Minibinder variants against a bS18 N-acetyltransferase

The target was [ribosomal protein bS18]-alanine N-acetyltransferase from Zetaproteobacteria.

Target sequence: MEDLAAVYNLNRQAFDSCWSLQSLYSALESGYELIICEADGELAGYLLSMTILDETQIMQIAVAKSFLRQGVAEAISRFLIDSSSGVAVVLLEVRRSNLAAIALYAKLGFQERGCRKNYYAADASGFSEDALLMDLKLH

Starting minibinder: QDRMTLRLSPDRVIPFRLLREEVDPDGSRIRRLYLSTDGRIVVPFDAFRLGGRPIVVRRIFPASPDDI

Modelled complex:
Amino acid sequence: MEDLAAVYNLNRQAFDSCWSLQSLYSALESGYELIICEADGELAGYLLSMTILDETQIMQIAVAKSFLRQGVAEAISRFLIDSSSGVAVVLLEVRRSNLAAIALYAKLGFQERGCRKNYYAADASGFSEDALLMDLKLH
Amino acid sequence: QDRMTLRLSPDRVIPFRLLREEVDPDGSRIRRLYLSTDGRIVVPFDAFRLGGRPIVVRRIFPASPDDI
């Protein structure tokens, strides 16, 4: 109750195009996977993923503002990797400008595999943004 | 705790039972595996400290025969 509602609230704060609470409920019933990180009983961050066959796609990762720069995103990402029995590769897209996230993924062993031009829609400044495609091979 | 619950929606609360627990020798990290009472969902659980802060990380995904 608290678990999914907290994820919904953080999603709404973190992303311009956010999931409705009903869409989050439906996604979990459709086989999406959720990692939830709590600190002091409070939602610190989450990771939403989907695994098809032996490939896991990271769909979203978010860290609550008050927990930024405290290792939460790294802890969540390592937990995903450590709990991915039977997974051959983990895939993600990230804004090319998100240098901190790119550095984290590189630290975890992700490698750049491509770029999608103008993947992220134009923001208030009127500029769209490229996505960097990264993957981590697990076996 | 042997039991855990997860509320996915106002009408859906899922009870879980503990399948396995492993505690590091120094007590610094607790790993658990929870299974929903209907056997369909598994939750790996990891509790530790990060910068002195107690942290709990959980992953919610479908159970497979290997989880049981």

All structures and changes in binding described here were predicted by computation, and none was measured experimentally.

The R58H mutation, in strand 5 of the binder, was predicted to impair binding relative to the starting sequence and was not kept. R58 had formed salt bridges with target D3 and E38 and a backbone hydrogen bond with target I36. Histidine is shorter and mostly uncharged, but the mutant could not be placed reliably on the target, so the loss could not be traced to particular contacts.

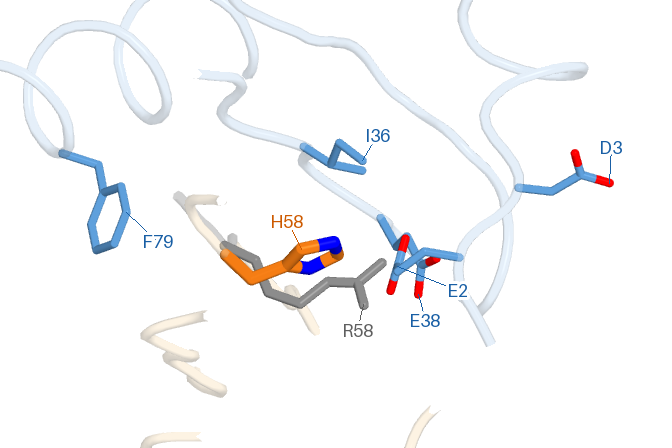
R58H near target E2, D3, I36 and E38, with the old side chain in gray, the new one in orange and target residues in blue. Here and below, any dashes link polar atoms that lie close in one sampled model; the description keeps to bonds found in a majority of the models.

With R58F, the modelled interaction stayed about the same, and arginine was retained. Phenylalanine gave up the salt bridges but kept the backbone bond to target I36 and rested against that residue, while binder I60 lost its contact with target L34. The new nonpolar contact may have offset the missing charge.

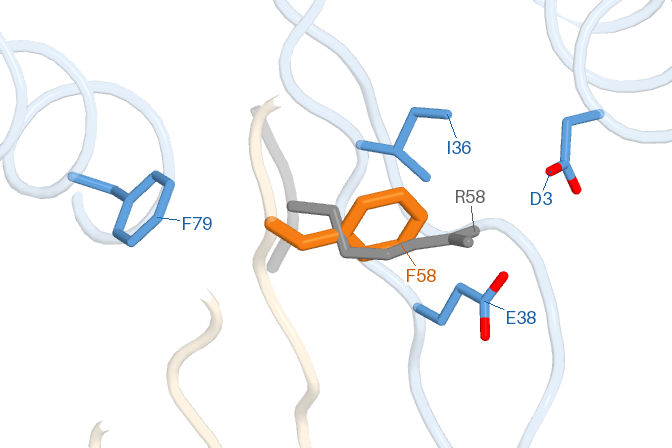
R58F beside target D3, I36, E38 and F79.

R58V weakened the modelled interaction and was discarded. As with histidine, the predicted complex was too uncertain to interpret. One reading was that valine and histidine supplied neither the charged reach of arginine nor the broad nonpolar face of phenylalanine.

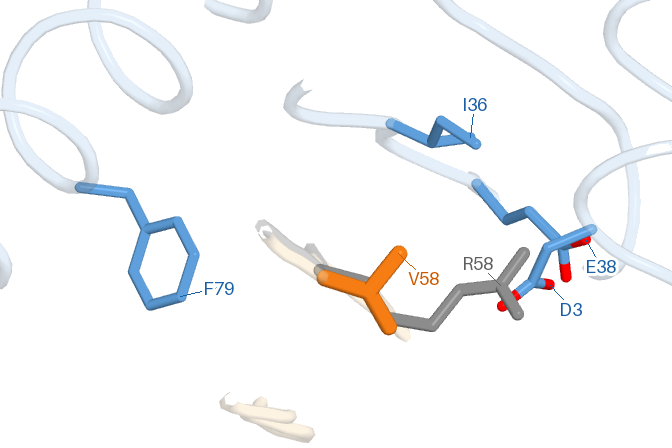
R58V with target D3, I36, E38 and F79.

The R7M+L8V+L50Y mutant was predicted to bind more weakly than the starting sequence and was set aside. In strand 1, M7 only grazed the target's N-terminus, much as arginine had, whereas V8 made firmer contact with target Y25 than leucine did. In strand 4, L50 had rested on target G71, but Y50 merely brushed target Q70. The larger ring may have fitted poorly against this loop, although no mutation was tested alone.

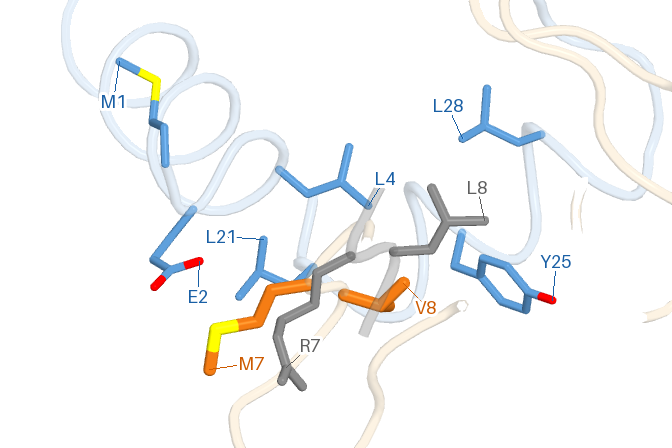
R7M and L8V near target E2, L4, Y25 and L28.

V57L, in strand 5, was predicted to improve binding greatly, and this mutant became the parent sequence. Valine had touched target C37 and F79. Leucine kept these contacts and also reached A75 and I76 in the target helix, while binder L8 settled against target L4. The extra carbon probably allowed fuller packing of the hydrophobic space between the target's strand and helix.

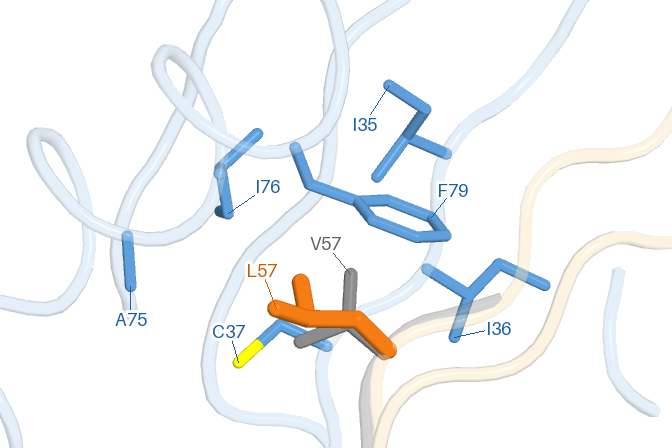
V57L among target C37, A75, I76 and F79.

P44L, in strand 4, strengthened the modelled interaction and was carried forward. Proline had lain against target F79 and S83, which leucine only skimmed, so the local contacts did not explain the gain. Elsewhere, binder R7 and L8 exchanged packing for hydrogen bonds from their backbones to target E2 and Y25, respectively. Binder L6 also met target E2, and binder R12 lost a hydrogen bond to target Y25. Because proline lacks an amide hydrogen and restricts the backbone, its removal may have helped by making the binder's sheet more regular.

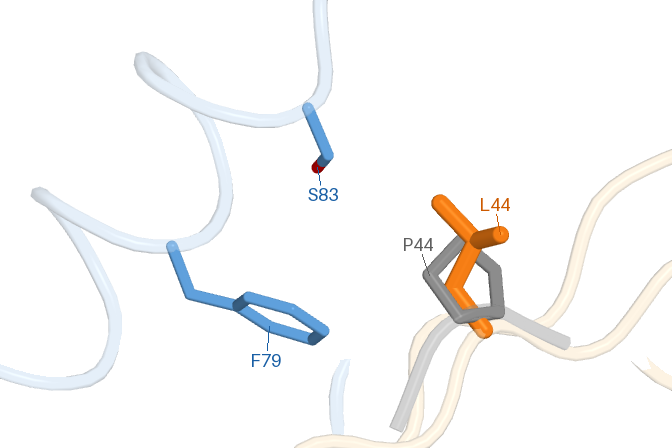
P44L next to target F79 and S83.

L6F left predicted binding essentially unchanged and was not adopted. Leucine had contacted target E2, whereas the phenyl ring lay against target D3 and I36. Binder R7 shifted its backbone hydrogen bonding from target E2 to D3, and a salt bridge from binder R58 moved the same way. The contacts around the target's N-terminus thus appeared to be rearranged without net benefit.

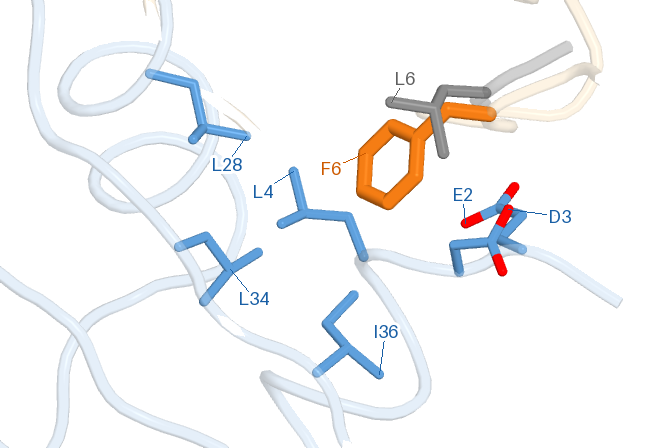
L6F near target E2, D3, L4 and I36.

R58F, now made in the parent sequence carrying V57L+P44L, was predicted to impair binding, so arginine stayed. Phenylalanine preserved the backbone bond to target I36 but replaced the salt bridges to target E2 and E38 with simple packing. Unlike in the earlier R58F mutant, the ring did not rest on I36, which may have left the lost charge uncompensated. Tolerance of this mutation evidently depended on the surrounding sequence.

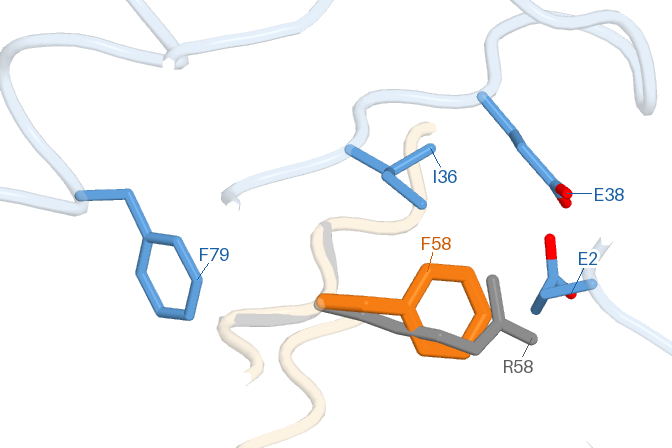
R58F with target E2, I36, E38 and F79.

The modelled interaction became weaker with L57K, and leucine was kept. Lysine still touched target C37 and F79 but no longer reached I76. Binder strand 1 also shifted its contacts from target Y25 toward M1 and L24, and binder R12 lost its salt bridge with target E29. Placing a charged amine in a hydrophobic site was probably costly, consistent with the benefit of fuller nonpolar packing there.

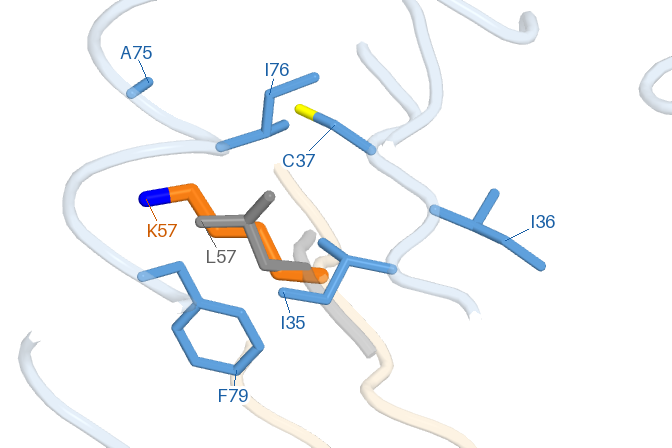
L57K among target C37, A75, I76 and F79.

L44V+I60N+P62Y was predicted to impair binding and was dropped. V44 packed against target F79, and Y62 kept the contact with target G31 while adding a hydrogen bond to the backbone of target E29. N60 retained backbone pairing with target L34 but lost the contact that isoleucine had made with target I36. Binder strand 1 also lost interactions with target E2 and Y25. A polar residue at position 60 may have suited its nonpolar neighbors poorly, but its effect could not be separated from the others.

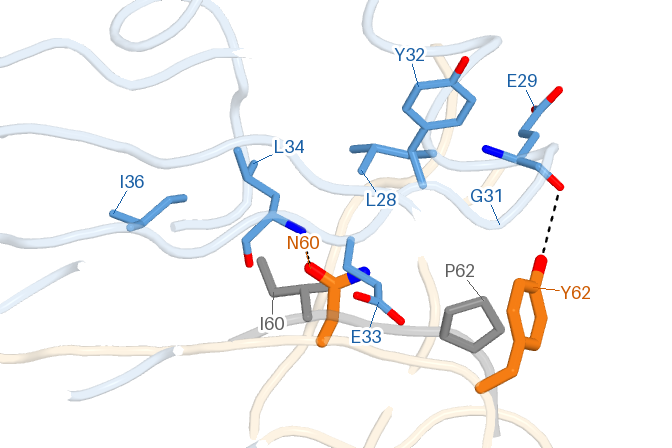
I60N and P62Y near target E29, G31, L34 and I36.

R59M made little difference to the modelled interaction, and the parent sequence was retained. Arginine had formed a salt bridge with target E33 and hydrogen bonds with target L80, S83 and S84 at the end of the helix. Methionine lost this polar network but still lay against target I35 and F79 and also touched E33, while binder L8 gained contact with target Y25. This suggested that the long aliphatic part of the side chain supplied much of the value of position 59.

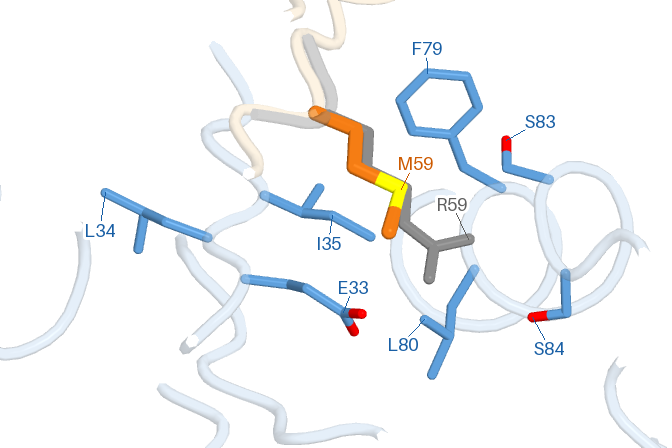
R59M beside target E33, I35, F79, L80, S83 and S84.

Predicted binding of the R12K+R53M+I60V mutant was similar to that of the parent sequence, which stayed in place. K12 lost the salt bridge to target E29. M53 remained against target A39 and F67 but gave up the salt bridge to D40 and the hydrogen bond to Q70. V60 kept its backbone bond to target L34 and touched L28 instead of I36. Binder I55 gained contact with target C37, while strand 1 lost interactions with target E2 and Y25. The lost salt bridges may have contributed little, as is common at protein surfaces, though opposing effects could also have cancelled.

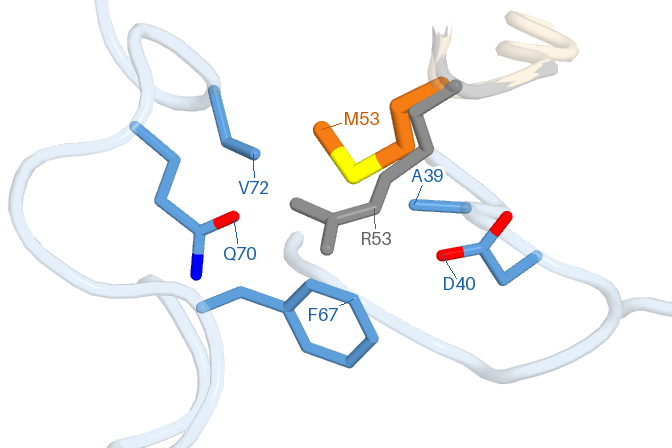
R53M near target A39, D40, F67 and Q70.

F61K, late in strand 5, was predicted to improve binding and was incorporated into the parent sequence. Both side chains rested against target E33, and the only other change was that binder I60 lost contact with target I36. Lysine plausibly complemented this acidic part of the target better than an aromatic ring did, although no salt bridge was seen and the contacts alone did not account for the gain.

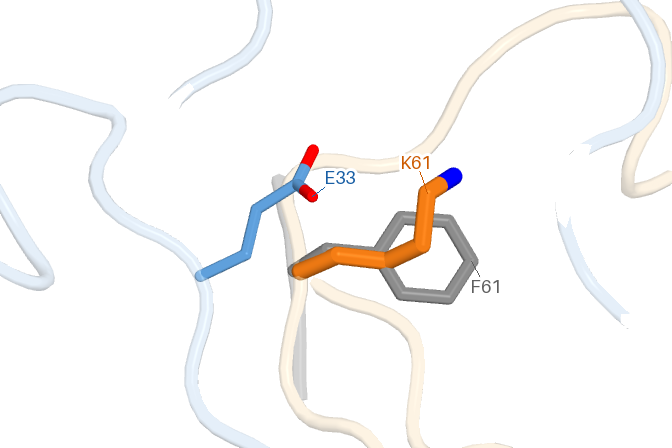
F61K next to target E33.

With V56R, the modelled interaction was neither clearly stronger nor weaker, and valine was retained. Arginine kept the backbone bond to target E38 and added a salt bridge to the same residue. Nearby, binder P54 lost its backbone bond to target D40, and binder I55 moved from target A39 to C37. The added charge pair may have been offset by looser strand pairing at this end of the interface.

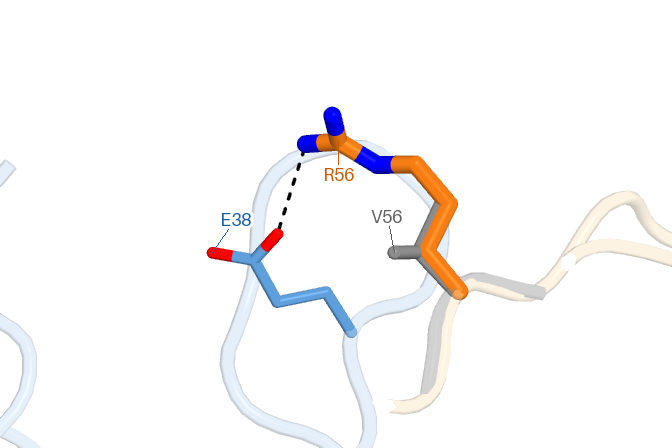
V56R next to target E38.

R7L+L57V+I60V weakened the modelled interaction and was rejected. L7 stayed against target E2 and formed backbone hydrogen bonds with target D3, and V60 preserved the pairing with target L34. V57 lost the contact with target I76, and binder P54 lost its backbone bond to target D40. The return to valine at position 57 was the likeliest cause, given the large predicted effect of the opposite mutation alone.

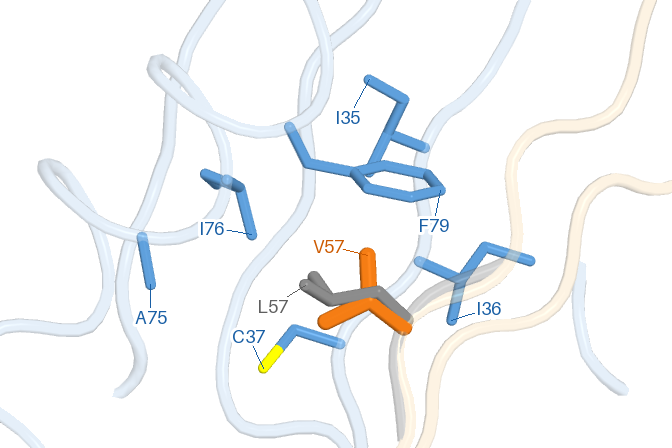
L57V among target C37, A75, I76 and F79.

The L6F+I41W+P62N mutant showed a stronger modelled interaction and became the parent sequence. In strand 4, I41 had made no consistent contact with the target, whereas tryptophan reached L28 and E29 on a target helix. N62 exchanged proline's contact with target G31 for a hydrogen bond to the backbone of target E29. F6 lay against target D3 and I36, where leucine had only brushed M1, and binder R7 gained backbone bonds to target D3 and L4. The aromatic residues probably broadened the interface beside the paired strands. L6F alone had been neutral in an earlier parent sequence, and the gain could not be assigned to any one mutation.

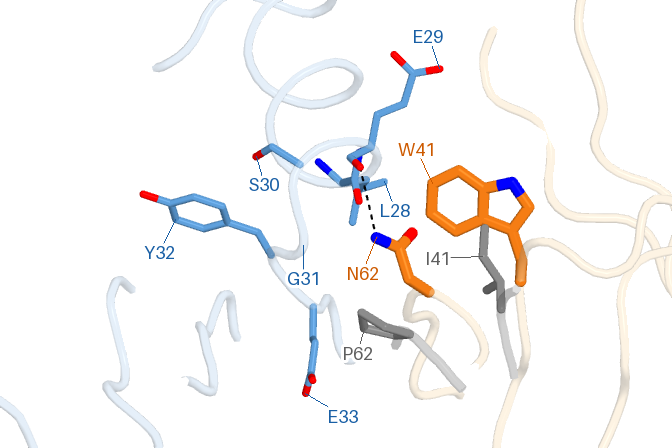
P62N and I41W near target L28, E29, S30 and G31.

I60V on its own had no appreciable effect on predicted binding, and isoleucine was kept. Valine maintained the backbone bond to target L34 but no longer packed against that residue. Elsewhere, binder R59 regained a hydrogen bond to the backbone of target L80, while binder R7 and P10 lost some contact with the target's N-terminus. Either beta-branched residue seemed able to support the strand pairing.

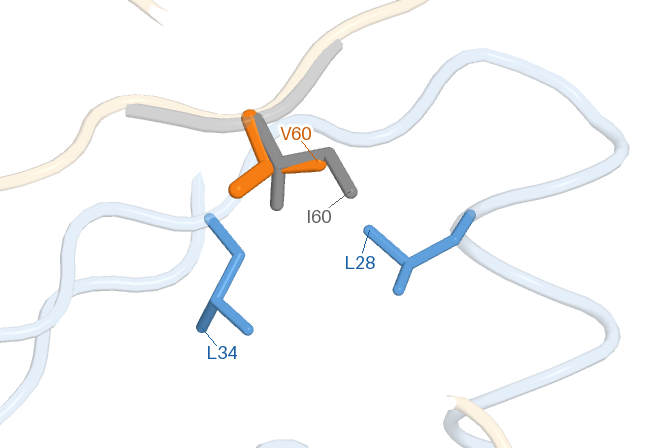
I60V beside target L28 and L34.

The best design overall carried L6F+I41W+P44L+V57L+F61K+P62N. It was predicted to bind far better than the starting sequence, and its interface was modelled with confidence.

Final sequence: QDRMTFRLSPDRVIPFRLLREEVDPDGSRIRRLYLSTDGRWVVLFDAFRLGGRPIVLRRIKNASPDDI

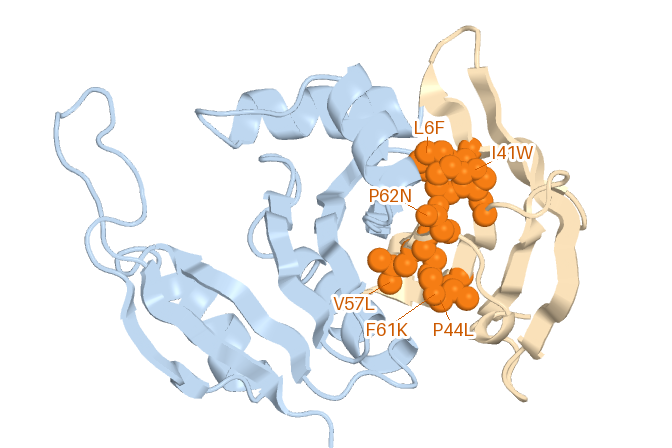
The final complex, with the target in pale blue, the binder in pale orange and side chains that differ from the start as orange spheres.

Taken together, the predictions favored a binder whose strand 5 paired with the target through backbone bonds from positions 54, 56, 58 and 60 to target D40, E38, I36 and L34. The clearest side-chain preference was for leucine at binder position 57, against target C37, I76 and F79. Arginine was the most dependable residue at 58, facing target E38 and the acidic N-terminus. Lysine was preferred to phenylalanine at 61, beside target E33, and leucine to proline at 44. Binder F6, W41 and N62 were favored as a group, engaging target D3, I36, L28 and E29.

Binder position 59 accepted a long side chain, either arginine or methionine, over target I35 and F79, and position 60 accepted isoleucine or valine. The predictions argued against valine or lysine at 57, and against histidine, valine or, in the improved background, phenylalanine at 58. An extra salt bridge from position 56 brought no predicted advantage.